Binder design against a plant rhodanese domain

The target is a rhodanese domain-containing protein from a flowering plant (Mesangiospermae), and the sequence shown may be one domain of it.

Target sequence: MAGIIKPEDVVTVDVNVAKDLLASGSRYLDVRTAEEYNNGHVDNAVSVPYMFMTQQGRVKNPDFLPQVSLVCKREERLVVGCNIGGRAMKACVDLLNDGYQQVTRMGGGYTAWAESRQETNK

Starting minibinder, 63 residues: SMLTREEMLEKALEVAKKNGLLEEAKKTIEEQKPNTEGATDEDVEFYYRALVRAMENGEPMRD

Predicted structure:
């Protein structure tokens, strides 16, 4: 019975709250593919793909958790995002089940982030 | 009163057809479909709104 985190247990915030969390010292974990990351990303993001795009289709990164553990400590405050939200939801579930303590999903993903920068761009 | 994901898809394809982008939009949507699995309805709404805006403005559809 231990350690069963479900998607409804994941704390989701909108982009504006995510901005406040990042400004307060939370780190952004981008779980999109490396190609998506290189085309544009949240400043100072840590990039660890949750899935790879291959000629055989989408494949889960079997090293996701080990790779995150190399760059993030389990007690850190993390804001997790992908392009839409699905990969980030799965990633947050996996992280919480692996003992990460302060994991928050950014709703709407990078799509919503990019839109909000256009709305508030100086 | 609220659009389902299927209704949002249908609307996006109508916009794509009007803009001469139907096959490109179908390809992009199919590529992103696995990423909607597990996403909330609000996440998916943001995605389709951004896609429609890109098509109407002649912008790339990868956002």
């Amino acid at each position: 019975m231990a350690g069963i985190i479900k998607p409804e247990d994941v704390v989701t915030v909108d982009v504006n709250v995510a901005k406040d969390l990042l400004a307060s010292g939370s780190r952004y974990l981008d779980v999109r593919t490396a190609e998506e990351y290189n085309n544009g990303h949240v400043d100072n993001a840590v990039s660890v793909p949750y899935m790879f795009m291959t000629q055989q289709g989408r494949v889960k990164n079997p090293d996701f958790l080990p790779q995150v553990s190399l760059v993030c400590k389990r007690e850190e405050r993390l804001v997790v995002g992908c392009n839409i939200g699905g990969r980030a939801m799965k990633a947050c579930v996996d992280l919480l089940n692996d003992g990460y303590q302060q994991v928050t999903r950014m709703g709407g993903g990078y799509t919503a982030w990019a839109e909000s920068r256009q709305e508030t761009n100086k | 009163s609220m659009l389902t994901r299927e209704e949002m898809l249908e609307k996006a394809l109508e916009v794509a057809k009007k803009n001469g982008l139907l096959e490109e939009a179908k390809k992009t949507i199919e590529e992103q479909k696995p990423n909607t699995e597990g996403a909330t309805d609000e996440d998916v709404e943001f995605y389709y709104r951004a896609l429609v805006r890109a098509m109407e403005n002649g912008e790339p559809m990868r956002d």

The target site centres on Cys82 to Arg87, where a loop enters a helix. Around this stretch lie the basic Arg58, Lys90 and Arg105, a loop containing Gly108, and a helix bearing Thr111, Ala112 and Glu115. All structures and binding outcomes here are computer predictions, not measurements. Each variant is built from and compared with the working design, the best one so far.

What does N35D/A50V/D63S do? Binder Asn35, in helix 2, hydrogen-bonds to target Arg58, Gly86 and Arg87, while the binder's Ala50 (helix 3) and terminal Asp63 graze target Thr111. Predicted binding is greatly improved, and this becomes the working design. Asp35 forms a salt bridge with target Arg87, Val50 rests against target Thr111 and Glu115, and Ser63 makes backbone hydrogen bonds to target Tyr110 and Arg117. Charge pairing and fuller packing may both help, but no replacement is tested alone.

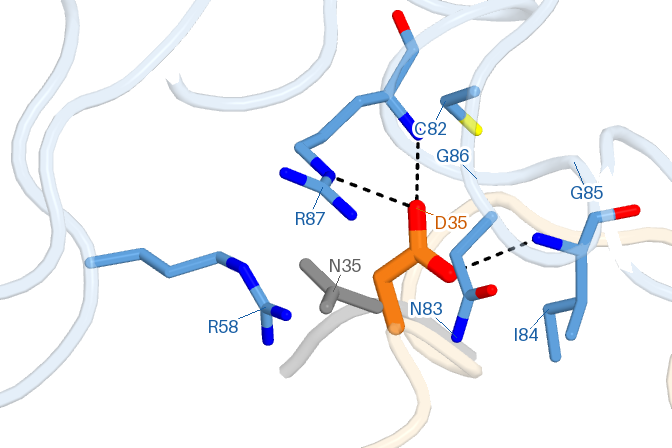
N35D beside target Arg58 and Arg87, with the old side chain gray, the new one orange and target residues blue. Dashes in these pictures mark polar contacts in a single prediction; only those that persist from model to model count as bonds in the text.

How does D35Q/G38Y compare? Binder Asp35 pairs with target Arg87, and Gly38, in the following loop, skims target Gly86 and Lys90. The variant is predicted to be very damaging. Neutral Gln35 hydrogen-bonds to Arg87, Tyr38 lies against Gly86 and Lys90, and binder Glu37 loses its salt bridge to Lys90. The added packing probably cannot offset the lost charge pairs.

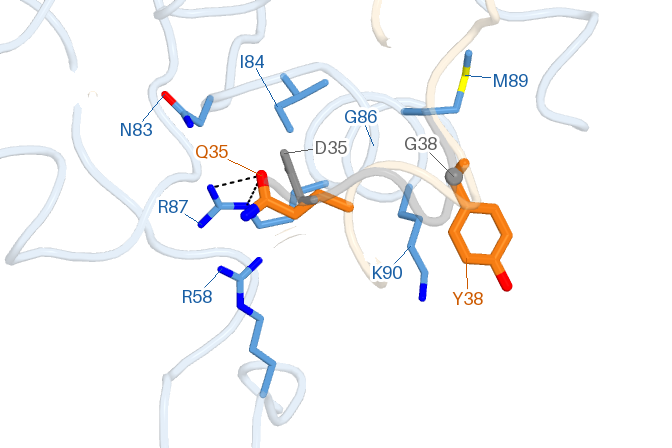
D35Q/G38Y near target Gly86, Arg87 and Lys90.

What about D43L? Binder Asp43, in helix 3, touches target Ile84, pairs with target Arg105 and hydrogen-bonds to the target's Gly108 backbone. This replacement is expected to reduce affinity sharply. No reliable binding arrangement emerges, likely because leucine can make neither polar interaction.

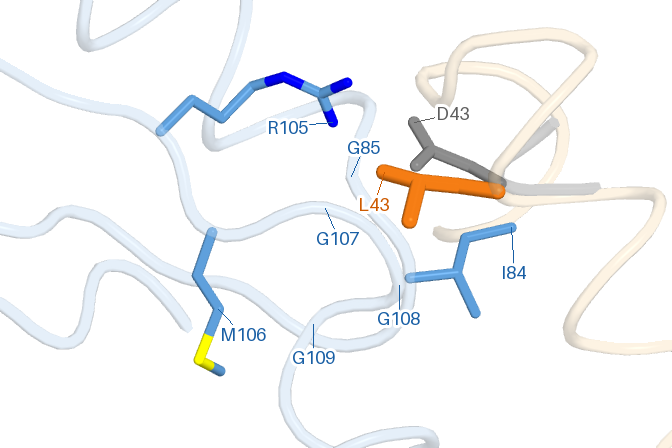
D43L overlaid on the earlier pose, near target Arg105 and Gly108.

What follows from D35R/E37S/F46V? The binder's Asp35 and loop residue Glu37 pair with target Arg87 and Lys90, and its helix 3 Phe46 touches target Ala112. Predicted binding is greatly reduced. Arg35 reaches target Glu36 but sits near Arg87, Ser37 keeps only a hydrogen bond to Lys90, and Val46 still meets Ala112. Repulsion between the arginines plausibly contributes.

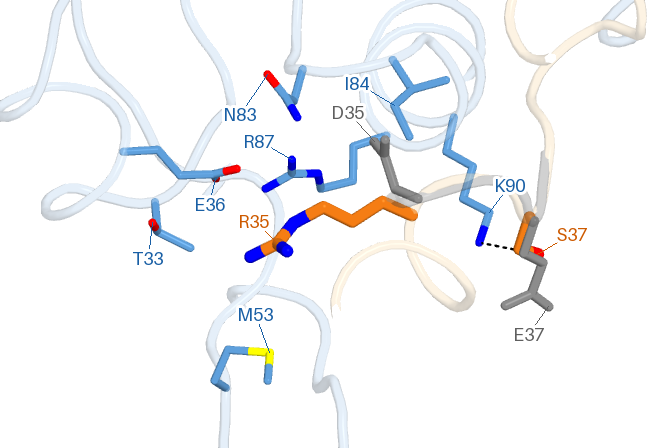
D35R/E37S with target Glu36, Arg87 and Lys90.

How does T40Q/Y47L fare? Binder Thr40, in the loop, brushes target Met89 and Arg105, while Tyr47 in binder helix 3 leans on target Ile84. The pair is predicted to be damaging. Gln40 hydrogen-bonds to Arg105 and Leu47 still touches Ile84, but the binder shifts and loses its salt bridge to target Lys90, which may outweigh the gains.

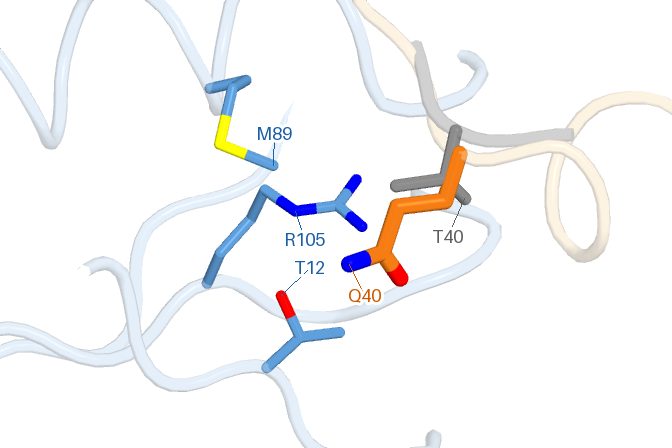
T40Q beside target Met89 and Arg105.

What happens with Q32L/K33V/D35Y? In binder helix 2, Gln32 grazes target Asn83, Lys33 contacts target Met53 and Arg58, and Asp35 pairs with target Arg87. Predicted binding is reduced. In a shifted pose, Leu32 meets target Ile84, Val33 has no stable partner, and Tyr35 lies against target Met51, Arg58 and Arg87. This packing may only partly replace the salt bridge.

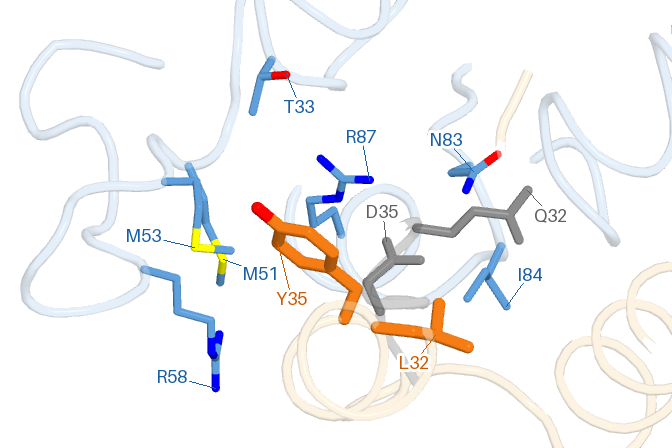
Q32L/D35Y among target Met51, Arg58, Ile84 and Arg87.

What is the effect of D43H/Y47N? Both original residues touch target Ile84, and Asp43 also holds target Arg105 and Gly108. The variant is predicted to be severely damaging. The binder cannot be placed with confidence, perhaps because it loses a negative charge and an aromatic packing surface together.

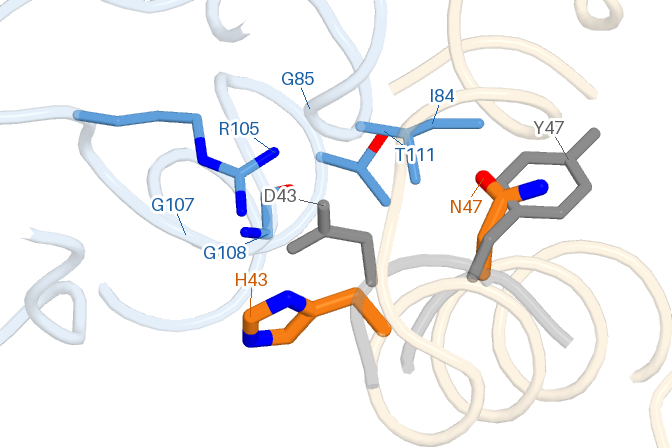
D43H/Y47N near target Ile84, Arg105 and Gly108.

Where does A39I/V50A lead? Ala39 in the binder loop touches target Ile84, and Val50 covers target Thr111 and Glu115. These replacements are expected to reduce affinity greatly. No dependable pose is found. Isoleucine may crowd the target loop while alanine gives up packing, though their effects cannot be separated.

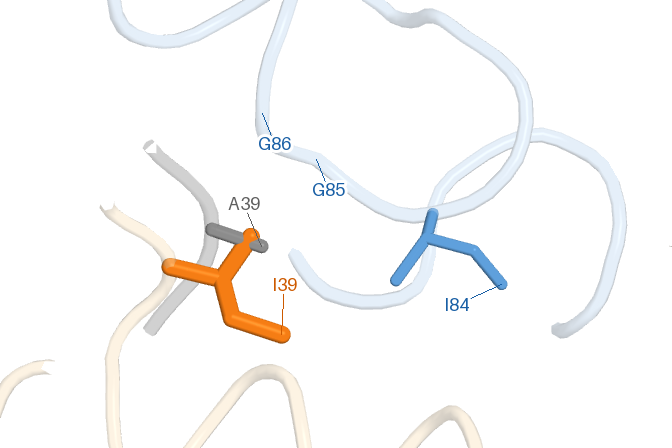
A39I beside target Ile84, Gly85 and Gly86.

What does D35P/R62K bring? Binder Asp35 pairs with target Arg87, and Arg62 in the binder's tail pairs with target Glu115. Predicted binding is sharply reduced, and the pose is uncertain. Lysine keeps the positive charge, so suspicion falls more on proline, which lacks both aspartate's acid group and its backbone NH.

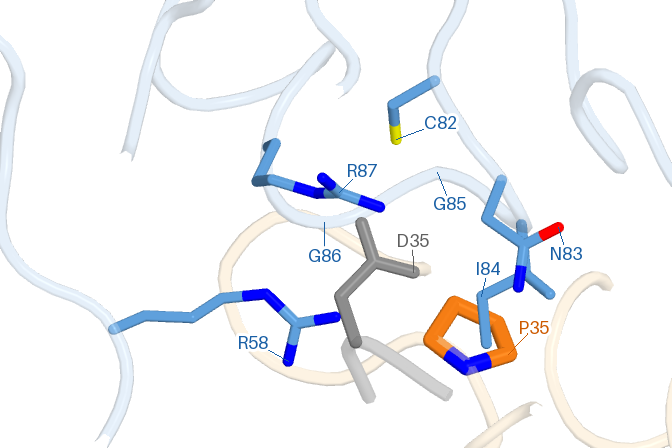
D35P overlaid on the earlier pose, near target Gly86 and Arg87.

How does D43E/R62E perform? Binder Asp43 and Arg62 form salt bridges with target Arg105 and Glu115, respectively. The variant is predicted to be damaging. Glu43 keeps the bonds to target Arg105 and Gly108 but leaves target Ile84, while Glu62 pairs with target Arg117. Either the longer acid or the reversed tail charge could be responsible.

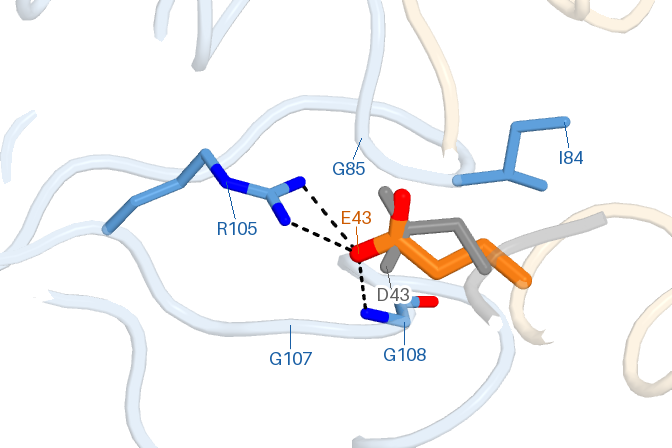
D43E with target Arg105, Gly107 and Gly108.

What about S63W? The binder's terminal serine makes backbone hydrogen bonds to target Tyr110 and Arg117. The replacement is expected to reduce affinity. Trp63 trades those bonds for packing against target Tyr110 and Thr111, where its large ring may be an awkward fit.

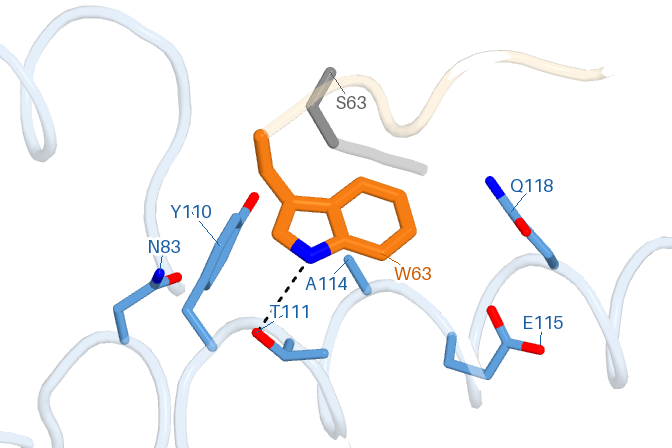
S63W beside target Tyr110 and Thr111.

What comes of D43S/R53H/R62K? Binder Asp43 pairs with target Arg105, while binder Arg53 (helix 3) and Arg62 both pair with target Glu115. The combination is predicted to be very damaging. It yields no trustworthy pose, possibly because charge pairing weakens at both patches.

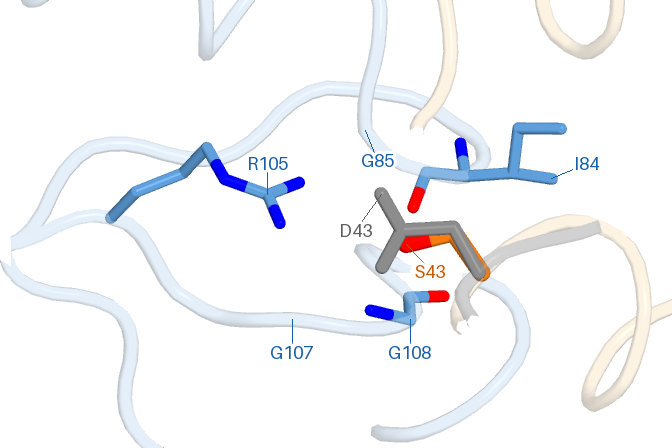
D43S overlaid on the earlier pose, near target Arg105 and Gly108.

How does K33Q/D35M/D43N turn out? Binder Lys33 contacts target Met53 and Arg58, and the two aspartates pair with target Arg87 and Arg105. Predicted binding is greatly reduced. The binder settles elsewhere, with Gln33 unengaged, Met35 on target Ser69 and Asn43 by the target's Asp63 and Gln67. Neutralising both acids probably removes its hold on the original site.

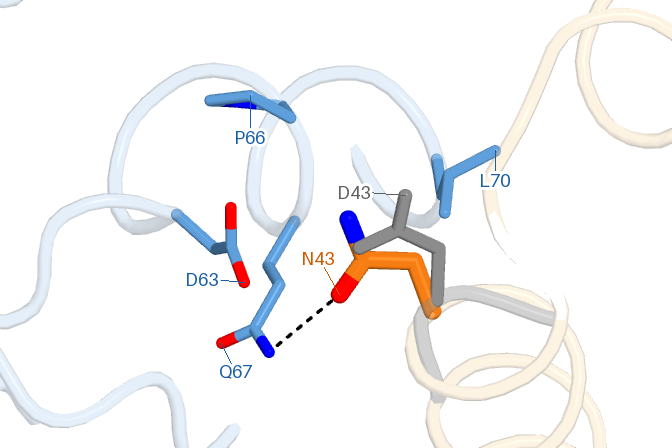
D43N near target Asp63 and Gln67, with the old binder overlaid on the new pose.

What does D35A do alone? Binder Asp35 lies against target Arg58 and engages both the charge and the backbone of target Arg87. This replacement is predicted to be highly damaging. Ala35 makes only glancing contact, and binder Glu37 parts from target Lys90, suggesting that the aspartate also steadies its neighbours.

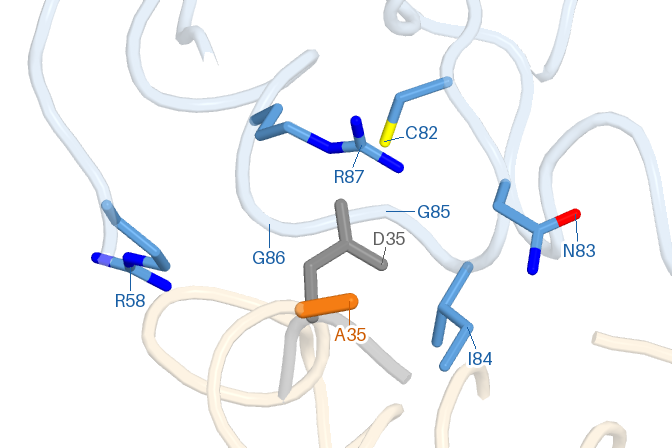
D35A among target Arg58, Ile84, Gly86 and Arg87.

What results from D35S/E37K/V50S? The two binder acids pair with target Arg87 and Lys90, and Val50 sits on target Thr111 and Glu115. The variant is expected to reduce affinity markedly, and its placement is unresolved. Likely causes include a lysine facing Lys90, the missing acid at 35 and weaker packing at 50.

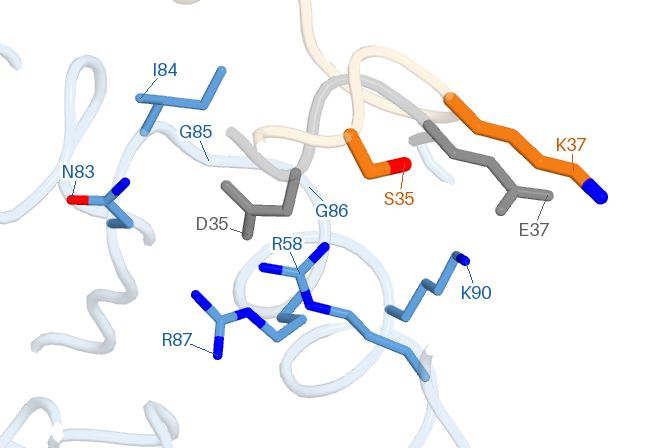
D35S/E37K overlaid on the earlier pose, near target Arg87 and Lys90.

And D35L/G38E/D43P? The binder aspartates hold target Arg87 and Arg105, while Gly38 skims target Gly86 and Lys90. Predicted binding is severely reduced, with no convincing pose. Losing both aspartates is a plausible cause, and proline may also disturb helix 3.

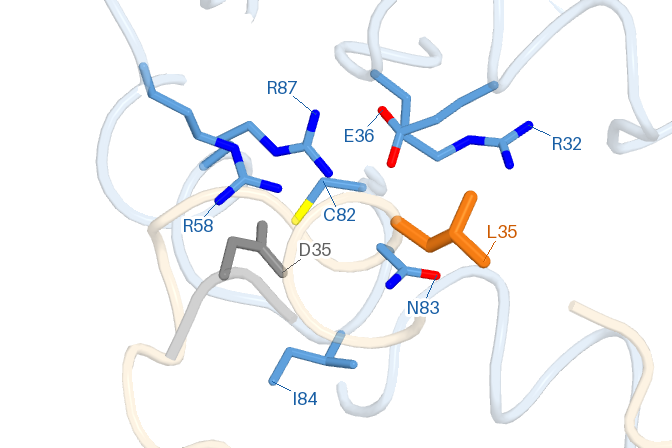
D35L overlaid on the earlier pose, near target Arg58 and Arg87.

What happens with F46L/R62P? Binder Phe46 touches target Ala112, and Arg62 rests on target Ala114 while pairing with target Glu115. The variant is predicted to be advantageous and becomes the working design. Leu46 only brushes target Gly108, while Pro62 lies along target Ala114, Glu115 and Gln118. Proline may usefully stiffen the tail, but either replacement could supply the gain.

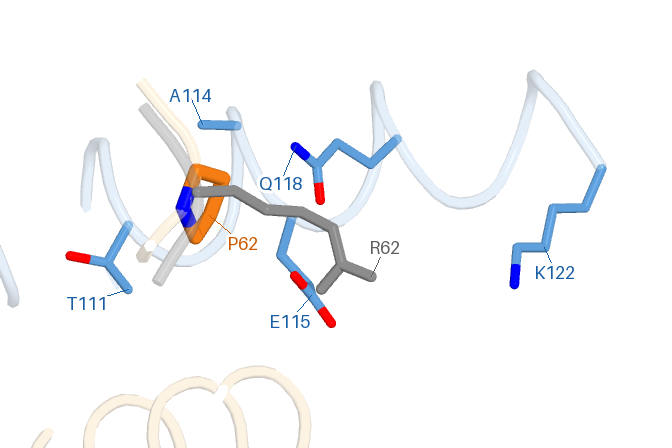
R62P beside target Ala114, Glu115 and Gln118.

How does S63I fare? Binder Ser63 now makes a backbone hydrogen bond to target Arg117. The replacement is expected to enhance affinity and is kept. Ile63 scarcely reaches target Asn83, so its own contacts do not explain the result. The benefit may be indirect, as binder Gln32 gains contact with target Asn83 and Ile84, and binder Pro34 takes over from Lys33 at target Arg58.

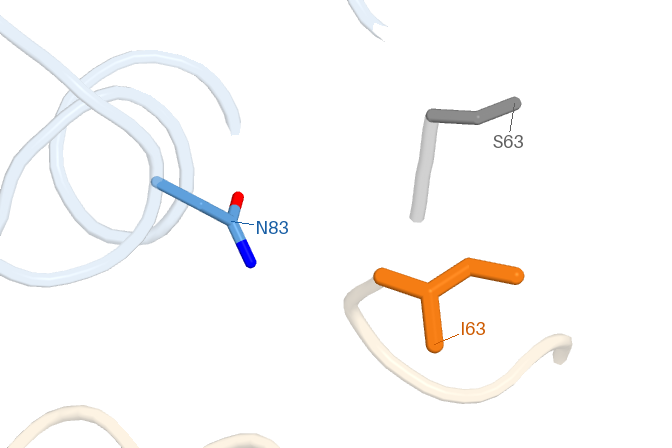
S63I near target Asn83, with the old binder overlaid on the new pose.

The best design overall carries N35D/F46L/A50V/R62P/D63I, and its predicted binding is greatly improved over the start, with a confidently modelled interface.

Final sequence: SMLTREEMLEKALEVAKKNGLLEEAKKTIEEQKPDTEGATDEDVELYYRVLVRAMENGEPMPI

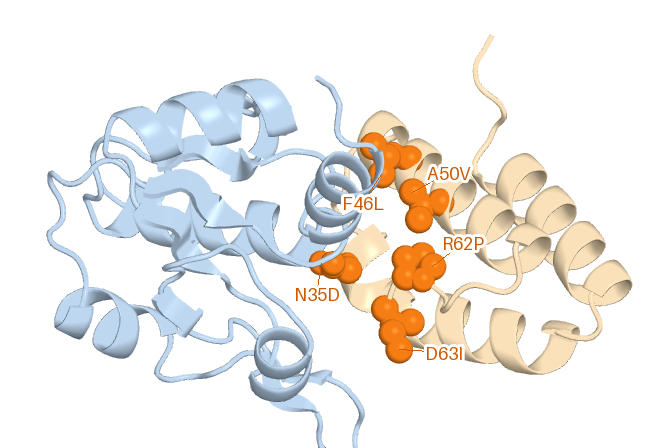
The final complex, with the target pale blue, the binder pale orange and side chains that differ from the start as orange spheres.

The predictions favor a binder anchored by two aspartates: Asp35 against target Arg87 and the nearby backbone, and Asp43 against target Arg105 and Gly108. Between these anchors, binder Gln32, Thr36 and Tyr47 gather around target Ile84, and the small Ala39 fits over target Gly85. Along the target's Thr111 to Glu115 helix, the favored binder residues are aliphatic Leu46 and Val50, with Arg53 supplying a positive charge. The preferred tail has Pro62 and Ile63, although the support for positions 46, 50 and 62 comes only from combined replacements.

Above all, the predictions argue against replacing either aspartate. They also disfavor tryptophan at binder position 63 and, less certainly, positive charge at 35 or 37 and bulky side chains at 38 or 39.